Designing a nanobody against a fungal glycolipid transfer protein domain

The target, from a fungal glycolipid transfer protein domain-containing protein: MSTFFDEIKSYSTVPVADEQISTAEFVEASRGLVKLFDLLGSTAFSPVTSDMNGNIEKVSKKMLADPKANTLQGLILSEVTEKKKTATQGLLWLCRGLQFTAQAMREAVDNPSIELTKAFTDAYSKTLSKYHGMLVKPIFKLAMNACPYRKDFFEKLGADQAKVNAQLLEWLEALEKIIAIIFAFFESGNYGKGL

The starting binder, a nanobody: QLQLQESGPGLVKPSETLSLTCTVSGGSVSEGTIWWSWIRQPPGKGLEWIGHILPDGLTLYNPSLKNRVTISVDTSKNQFSLKLSSVTAADTAVYYCARTESLRRNSYSRGQGTLVTVSS

The site is largely helical, with a loop running from target H132 to L135. Binder W35 in CDR1 rests on target P47 and I139. In CDR2, H52 meets target L135 and I139, while L58 and L60 cover target L142. In CDR3, L103 sits among target V48, D51, V136 and F140, and R104, R105 and Y108 reach target W93, Y131 and L135, respectively. The framework touches target M134 and P138.

Every structure and outcome here is a computed prediction, with no measurement behind it. Numbering is sequential along each chain. Each design is made from, and compared with, the best so far, called the template.

Q: Can you say whether S37D raises predicted binding?

A: It doesn't; it lowers it. Serine and aspartate at this CDR1 position both only graze target L135, but binder H52 now loses its packing against that leucine. A charge may be poorly tolerated beside such a nonpolar surface. We keep the template.

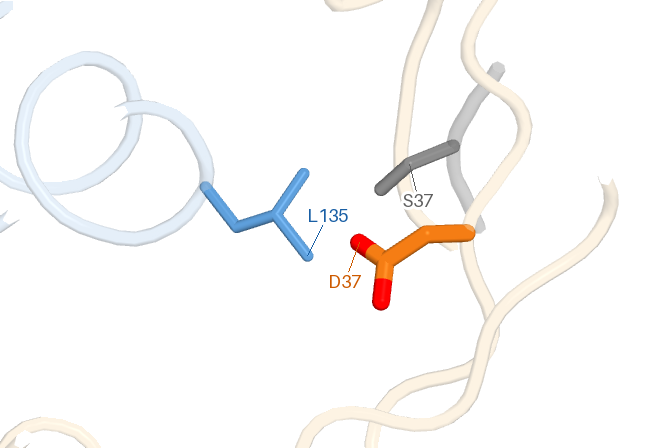
S37D beside target L135, with the old side chain in gray, the new one in orange and the target in blue. Only one of the repeated predictions is pictured each time, with dashes for its possible hydrogen bonds; the text goes by what most predictions agree on, which may be fewer bonds.

Q: Relative to the template, would L58V/Y108L be expected to raise or lower binding?

A: Lower it, most likely. The shorter valine in CDR2 no longer reaches target L142, while leucine in CDR3 lies against target L135 as the tyrosine does. Lost reach, the missing aromatic ring or both could be responsible, and neither replacement is kept.

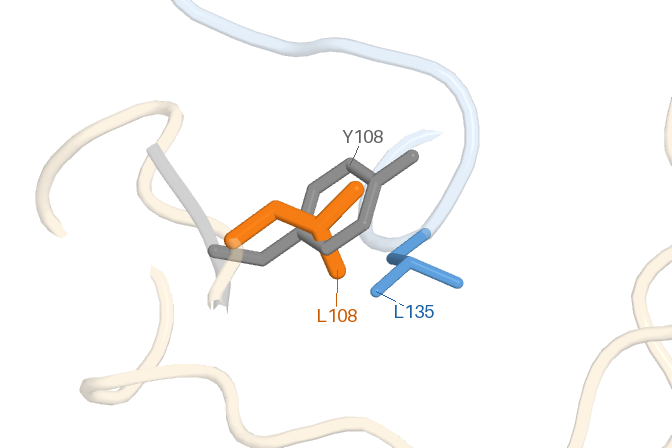
Y108L against target L135, with the old binder overlaid on the new pose.

Q: Is S30N/N106D predicted to bring a gain of affinity?

A: No, predicted affinity is about the same. Binder position 30 in CDR1 stays off the target. In CDR3, where N106 has no lasting contact, aspartate meets target G133 and L135 and hydrogen-bonds to the backbone of target M134 and V136. The cost of stripping water from a carboxylate may cancel those gains. The template stands.

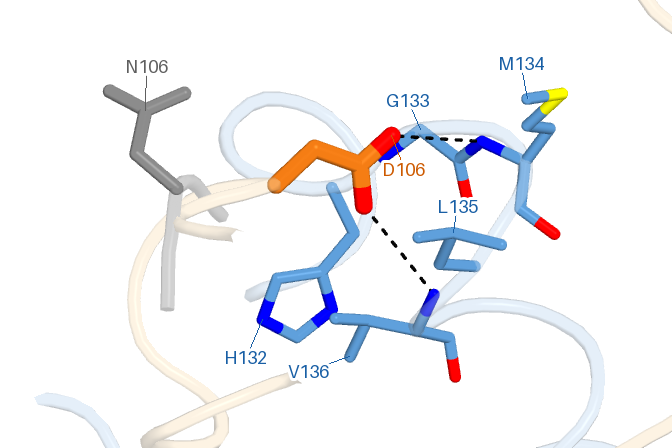
N106D beside the target stretch from H132 to V136.

Q: If we introduce T33Q/D56S, should we expect the binder to improve?

A: No, expect no meaningful change. Neither threonine nor glutamine at CDR1 position 33 settles on the target, and serine in CDR2 gives up only a glancing touch on target T43. The template stays.

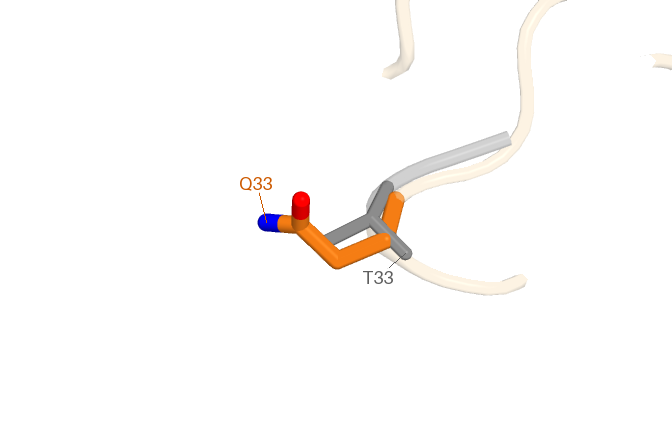
T33Q, with the old binder overlaid on the new pose and no target residue near enough to draw.

Q: Does S102Y/Y108F raise predicted binding?

A: It doesn't; it lowers it. Binder S102 just brushes target D51 and V136, whereas tyrosine spreads over target P47, V48, V136, I139 and F140. Binder F108 stays on target L135. But the CDR3 neighbors pay: L103 loses target V48 and its backbone hydrogen bond to target H132, and R104 loses its hydrogen bond to target Q89. The bulky tyrosine may be crowding them, though Y108F could contribute. We drop both.

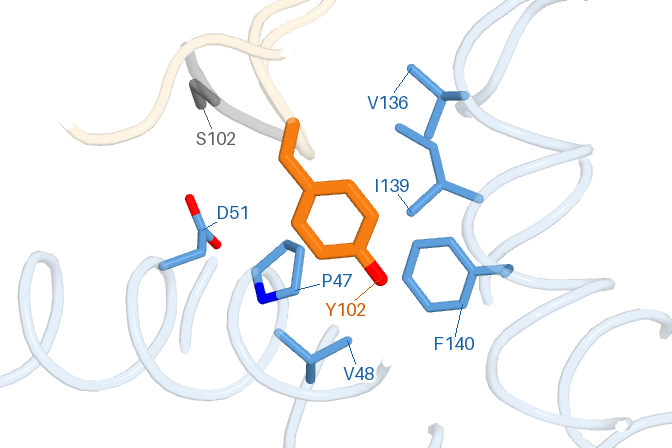
S102Y among target P47, V48, D51, V136, I139 and F140.

Q: Would G32N/T33S be expected to raise or lower binding?

A: Neither; it would likely leave binding unchanged. Both CDR1 positions start without a stable contact, and afterward S33 merely skims target S50. This stretch seems peripheral, and the design is not carried forward.

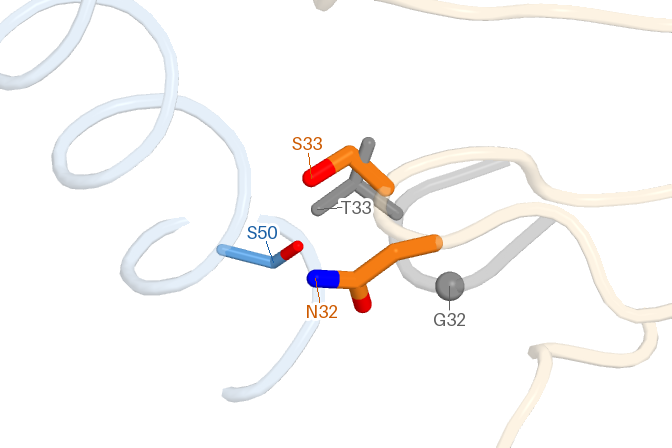
G32N/T33S near target S50, with the old binder overlaid on the new pose.

Q: Does W35Y/L103R give a gain in computed affinity?

A: No, it reduces computed affinity sharply. Tyrosine in CDR1 keeps the tryptophan's contacts with target P47 and I139 and adds a hydrogen bond to the P47 backbone. Arginine in CDR3 forms a salt bridge with target D51, but the leucine's packing on target V48, V136 and F140 disappears, and the backbone hydrogen bond shifts from target H132 to W93. Abandoning that hydrophobic cluster is the likelier cause, although the pair cannot be separated. The template stays.

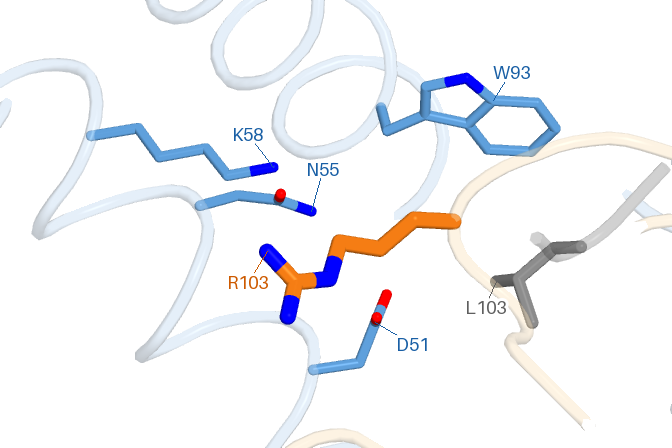
L103R with target D51, N55, K58 and W93, the old binder overlaid on the new pose.

Q: If we introduce S102G/R104P, should we expect the binder to improve?

A: No, expect a decline. Glycine loses the serine's faint contacts with target D51 and V136. Proline lies against target D51 and W93 but lacks the arginine's hydrogen bond to target Q89. Both replacements may also alter the shape of CDR3, and neither is kept.

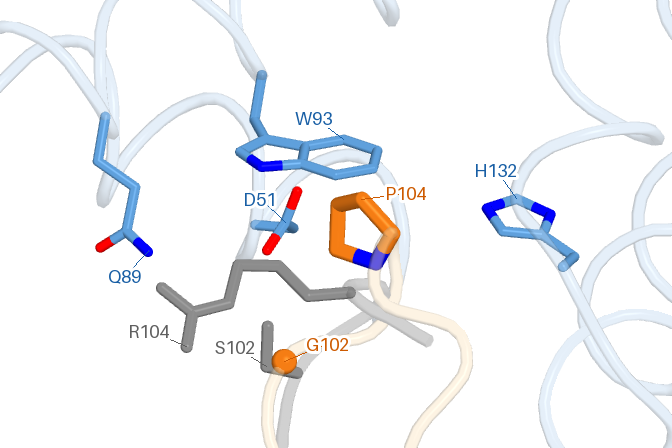
S102G/R104P with target D51, Q89, W93 and H132.

Q: Can you say whether L54F/L60I raises predicted binding?

A: It does. In CDR2, L54 has no persistent contact, but phenylalanine reaches target P47 and I139. Isoleucine at 60 retains target L142 and adds P138 and I139. Binder D56 gains a hydrogen bond to target S46, while binder W35 lets go of target P47. Fuller coverage of this nonpolar helical surface plausibly explains the pair's gain. This design becomes the template.

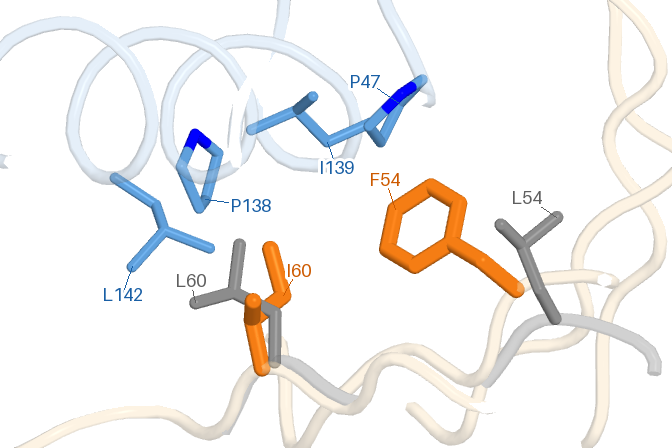
L54F/L60I with target P47, P138, I139 and L142, the old binder overlaid on the new pose.

Q: Relative to the template, would H52L be expected to raise or lower binding?

A: Lower it, most likely. The CDR2 histidine touches target L135 and I139 and hydrogen-bonds to the L135 backbone. Leucine retains only I139, and binder D56 loses its bond to target S46. A polar anchor seems useful even amid nonpolar contacts, and H52 stays.

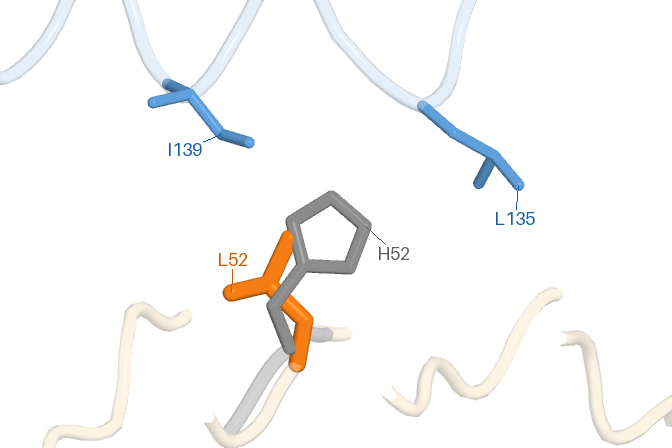
H52L beside target L135 and I139.

Q: Is T33N predicted to be a gain-of-affinity replacement?

A: No, predicted affinity is essentially unchanged. Like threonine, asparagine finds no stable partner on the target, in keeping with the earlier designs at this CDR1 position. We keep the template.

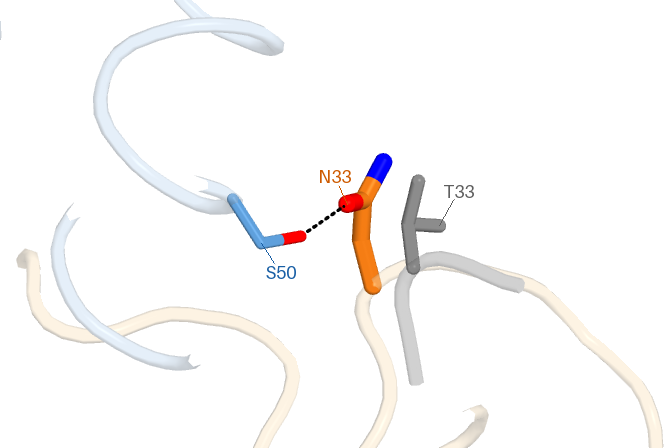
T33N near target S50.

Q: If we introduce W35F/D56N, should we expect the binder to improve?

A: Yes, improvement is expected. Phenylalanine in CDR1 rests on target I139 as tryptophan does, and asparagine in CDR2 preserves the hydrogen bond to target S46, so the contacts do not explain the gain. A smaller ring or the removed charge might help. Both replacements enter the template.

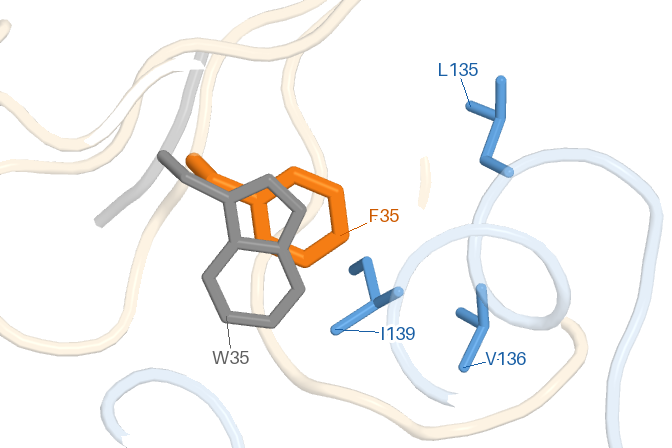
W35F with target L135, V136 and I139.

Q: Does F54I/L103I raise predicted binding?

A: It doesn't; it lowers it. Binder I54 in CDR2 loses target I139 and scarcely reaches P47, while binder I103 in CDR3 trades target V136 for P47. Binder L58 also comes off target P47, and binder R104 stops packing against target Q89. Both replacements are hydrophobic, so shape probably matters here. The template stands.

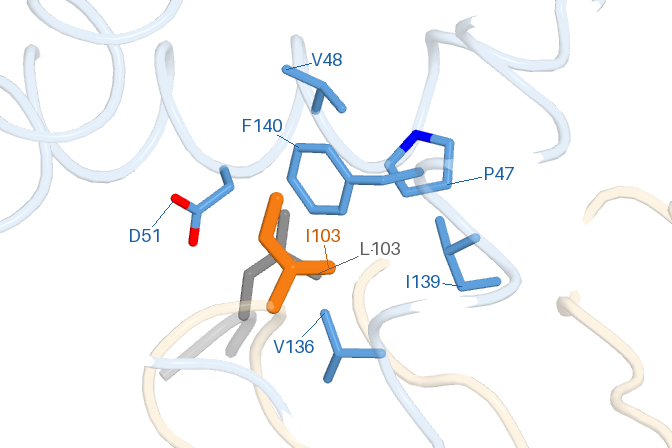
L103I among target P47, V48, D51, V136, I139 and F140.

Q: Would R105G be expected to raise or lower binding?

A: Raise it, most likely. In the template this CDR3 arginine leans on target H132; glycine only brushes target W93, Y131, H132, G133 and V136. Such light contacts hardly explain the gain, but shedding bulk and charge, or freeing the backbone, may let the loop settle better. This design becomes the template.

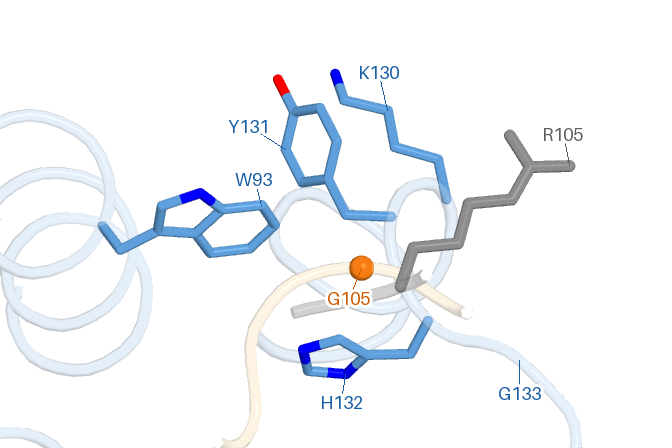
R105G with target W93, K130, Y131, H132 and G133.

Q: Is R104W predicted to be a gain-of-affinity replacement?

A: No, it reduces predicted affinity. Tryptophan in CDR3 keeps the packing against target Q89 and W93 and removes a positive charge near target K58, yet it loses the hydrogen bond to Q89. That bond may be worth more than the repulsion costs. Arginine stays.

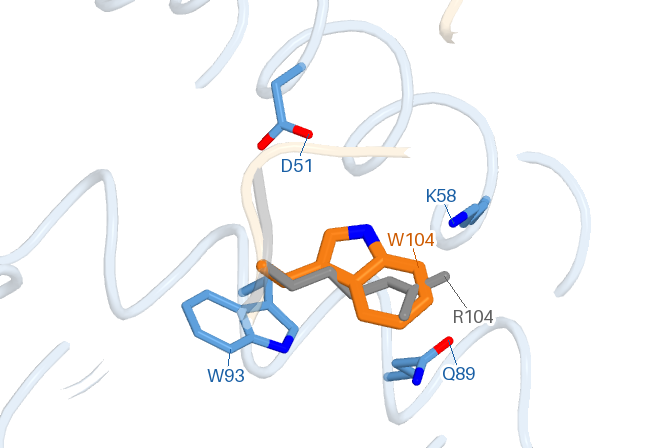
R104W with target D51, K58, Q89 and W93.

Q: If we introduce I60R/L103V, should we expect the binder to improve?

A: No, expect a steep decline. Arginine in CDR2 keeps target L142 but exchanges I139 for A44. Valine in CDR3 shifts from target V48 and V136 to P47 and I139, and binder R104 loses its packing on target Q89. A charge on a nonpolar patch and a shortened anchor could both hurt. We drop the pair.

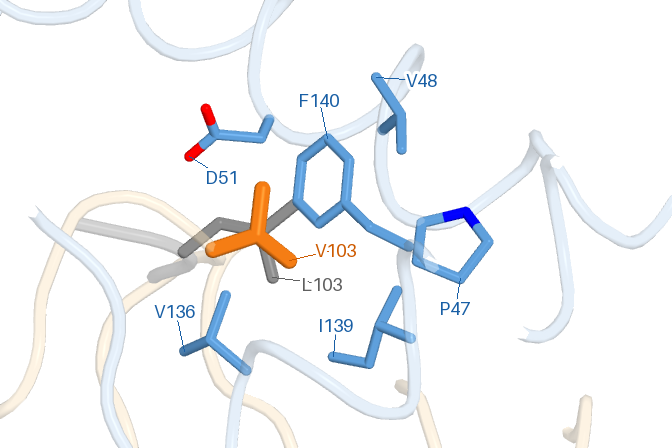
L103V among target P47, V48, D51, V136, I139 and F140.

Q: Can you say whether R104L raises predicted binding?

A: It doesn't; it lowers it. Leucine holds on to target W93 but loses Q89 entirely. Once again, relieving the like charge near target K58 seems not to repay the missing hydrogen bond. The template stays.

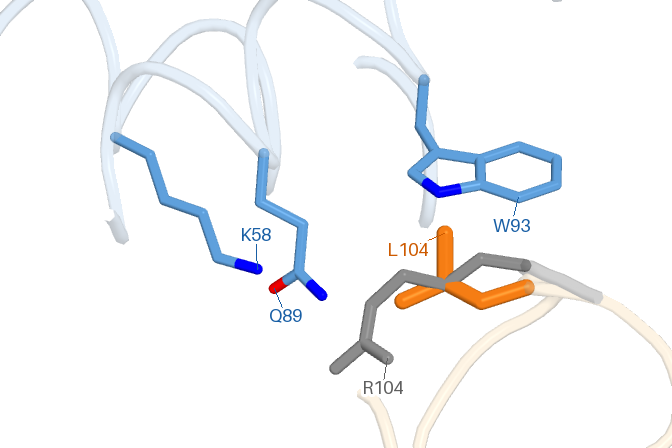
R104L with target K58, Q89 and W93.

Q: Relative to the template, would F54Q/N106F be expected to raise or lower binding?

A: Lower it, most likely, and by a lot. Glutamine in CDR2 leaves target I139 and only grazes P47. Binder H52 loses its hold on target L135, and binder L58 leaves target P47, although binder F35 gains it. Phenylalanine in CDR3 firms up light contacts with target Y131, H132 and G133. The disruption of CDR2 probably dominates, whichever replacement causes it, and neither is kept.

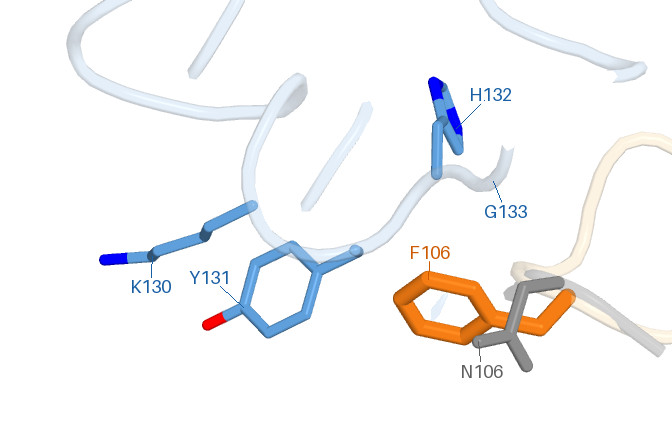
N106F with target K130, Y131, H132 and G133.

The best design carries W35F/L54F/D56N/L60I/R105G. It is predicted to bind far better than the start, and its interface is modelled with confidence.

Its sequence: QLQLQESGPGLVKPSETLSLTCTVSGGSVSEGTIFWSWIRQPPGKGLEWIGHIFPNGLTIYNPSLKNRVTISVDTSKNQFSLKLSSVTAADTAVYYCARTESLRGNSYSRGQGTLVTVSS

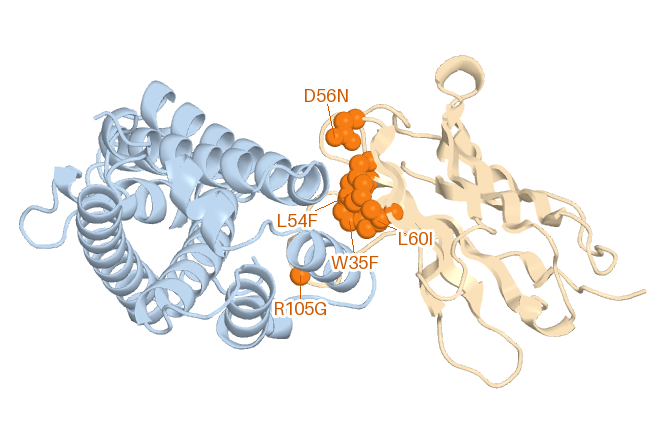
The final complex, with the target in pale blue, the binder in pale orange and side chains that differ from the start as orange spheres.

So what does this target want? The predictions favor nonpolar cover over target P47, I139 and L142, supplied by phenylalanines at binder 35 and 54, leucine at 58 and isoleucine at 60. They also favor leucine at binder 103 against target V48, V136 and F140. Every design that replaces it fares worse, though the evidence for all these positions comes from paired replacements.

Around that core, the predictions favor specific hydrogen bonds: binder H52 to the backbone of target L135, binder R104 to target Q89 and, less certainly, binder N56 to target S46. Glycine is preferred to arginine at binder 105, while the replacements tried at 30, 32 and 33 offer little. The predictions argue against a negative charge at binder 37, polar or charged side chains in place of the hydrophobic ones at 54, 60 and 103, and bulky additions that win new contacts while established ones slip away.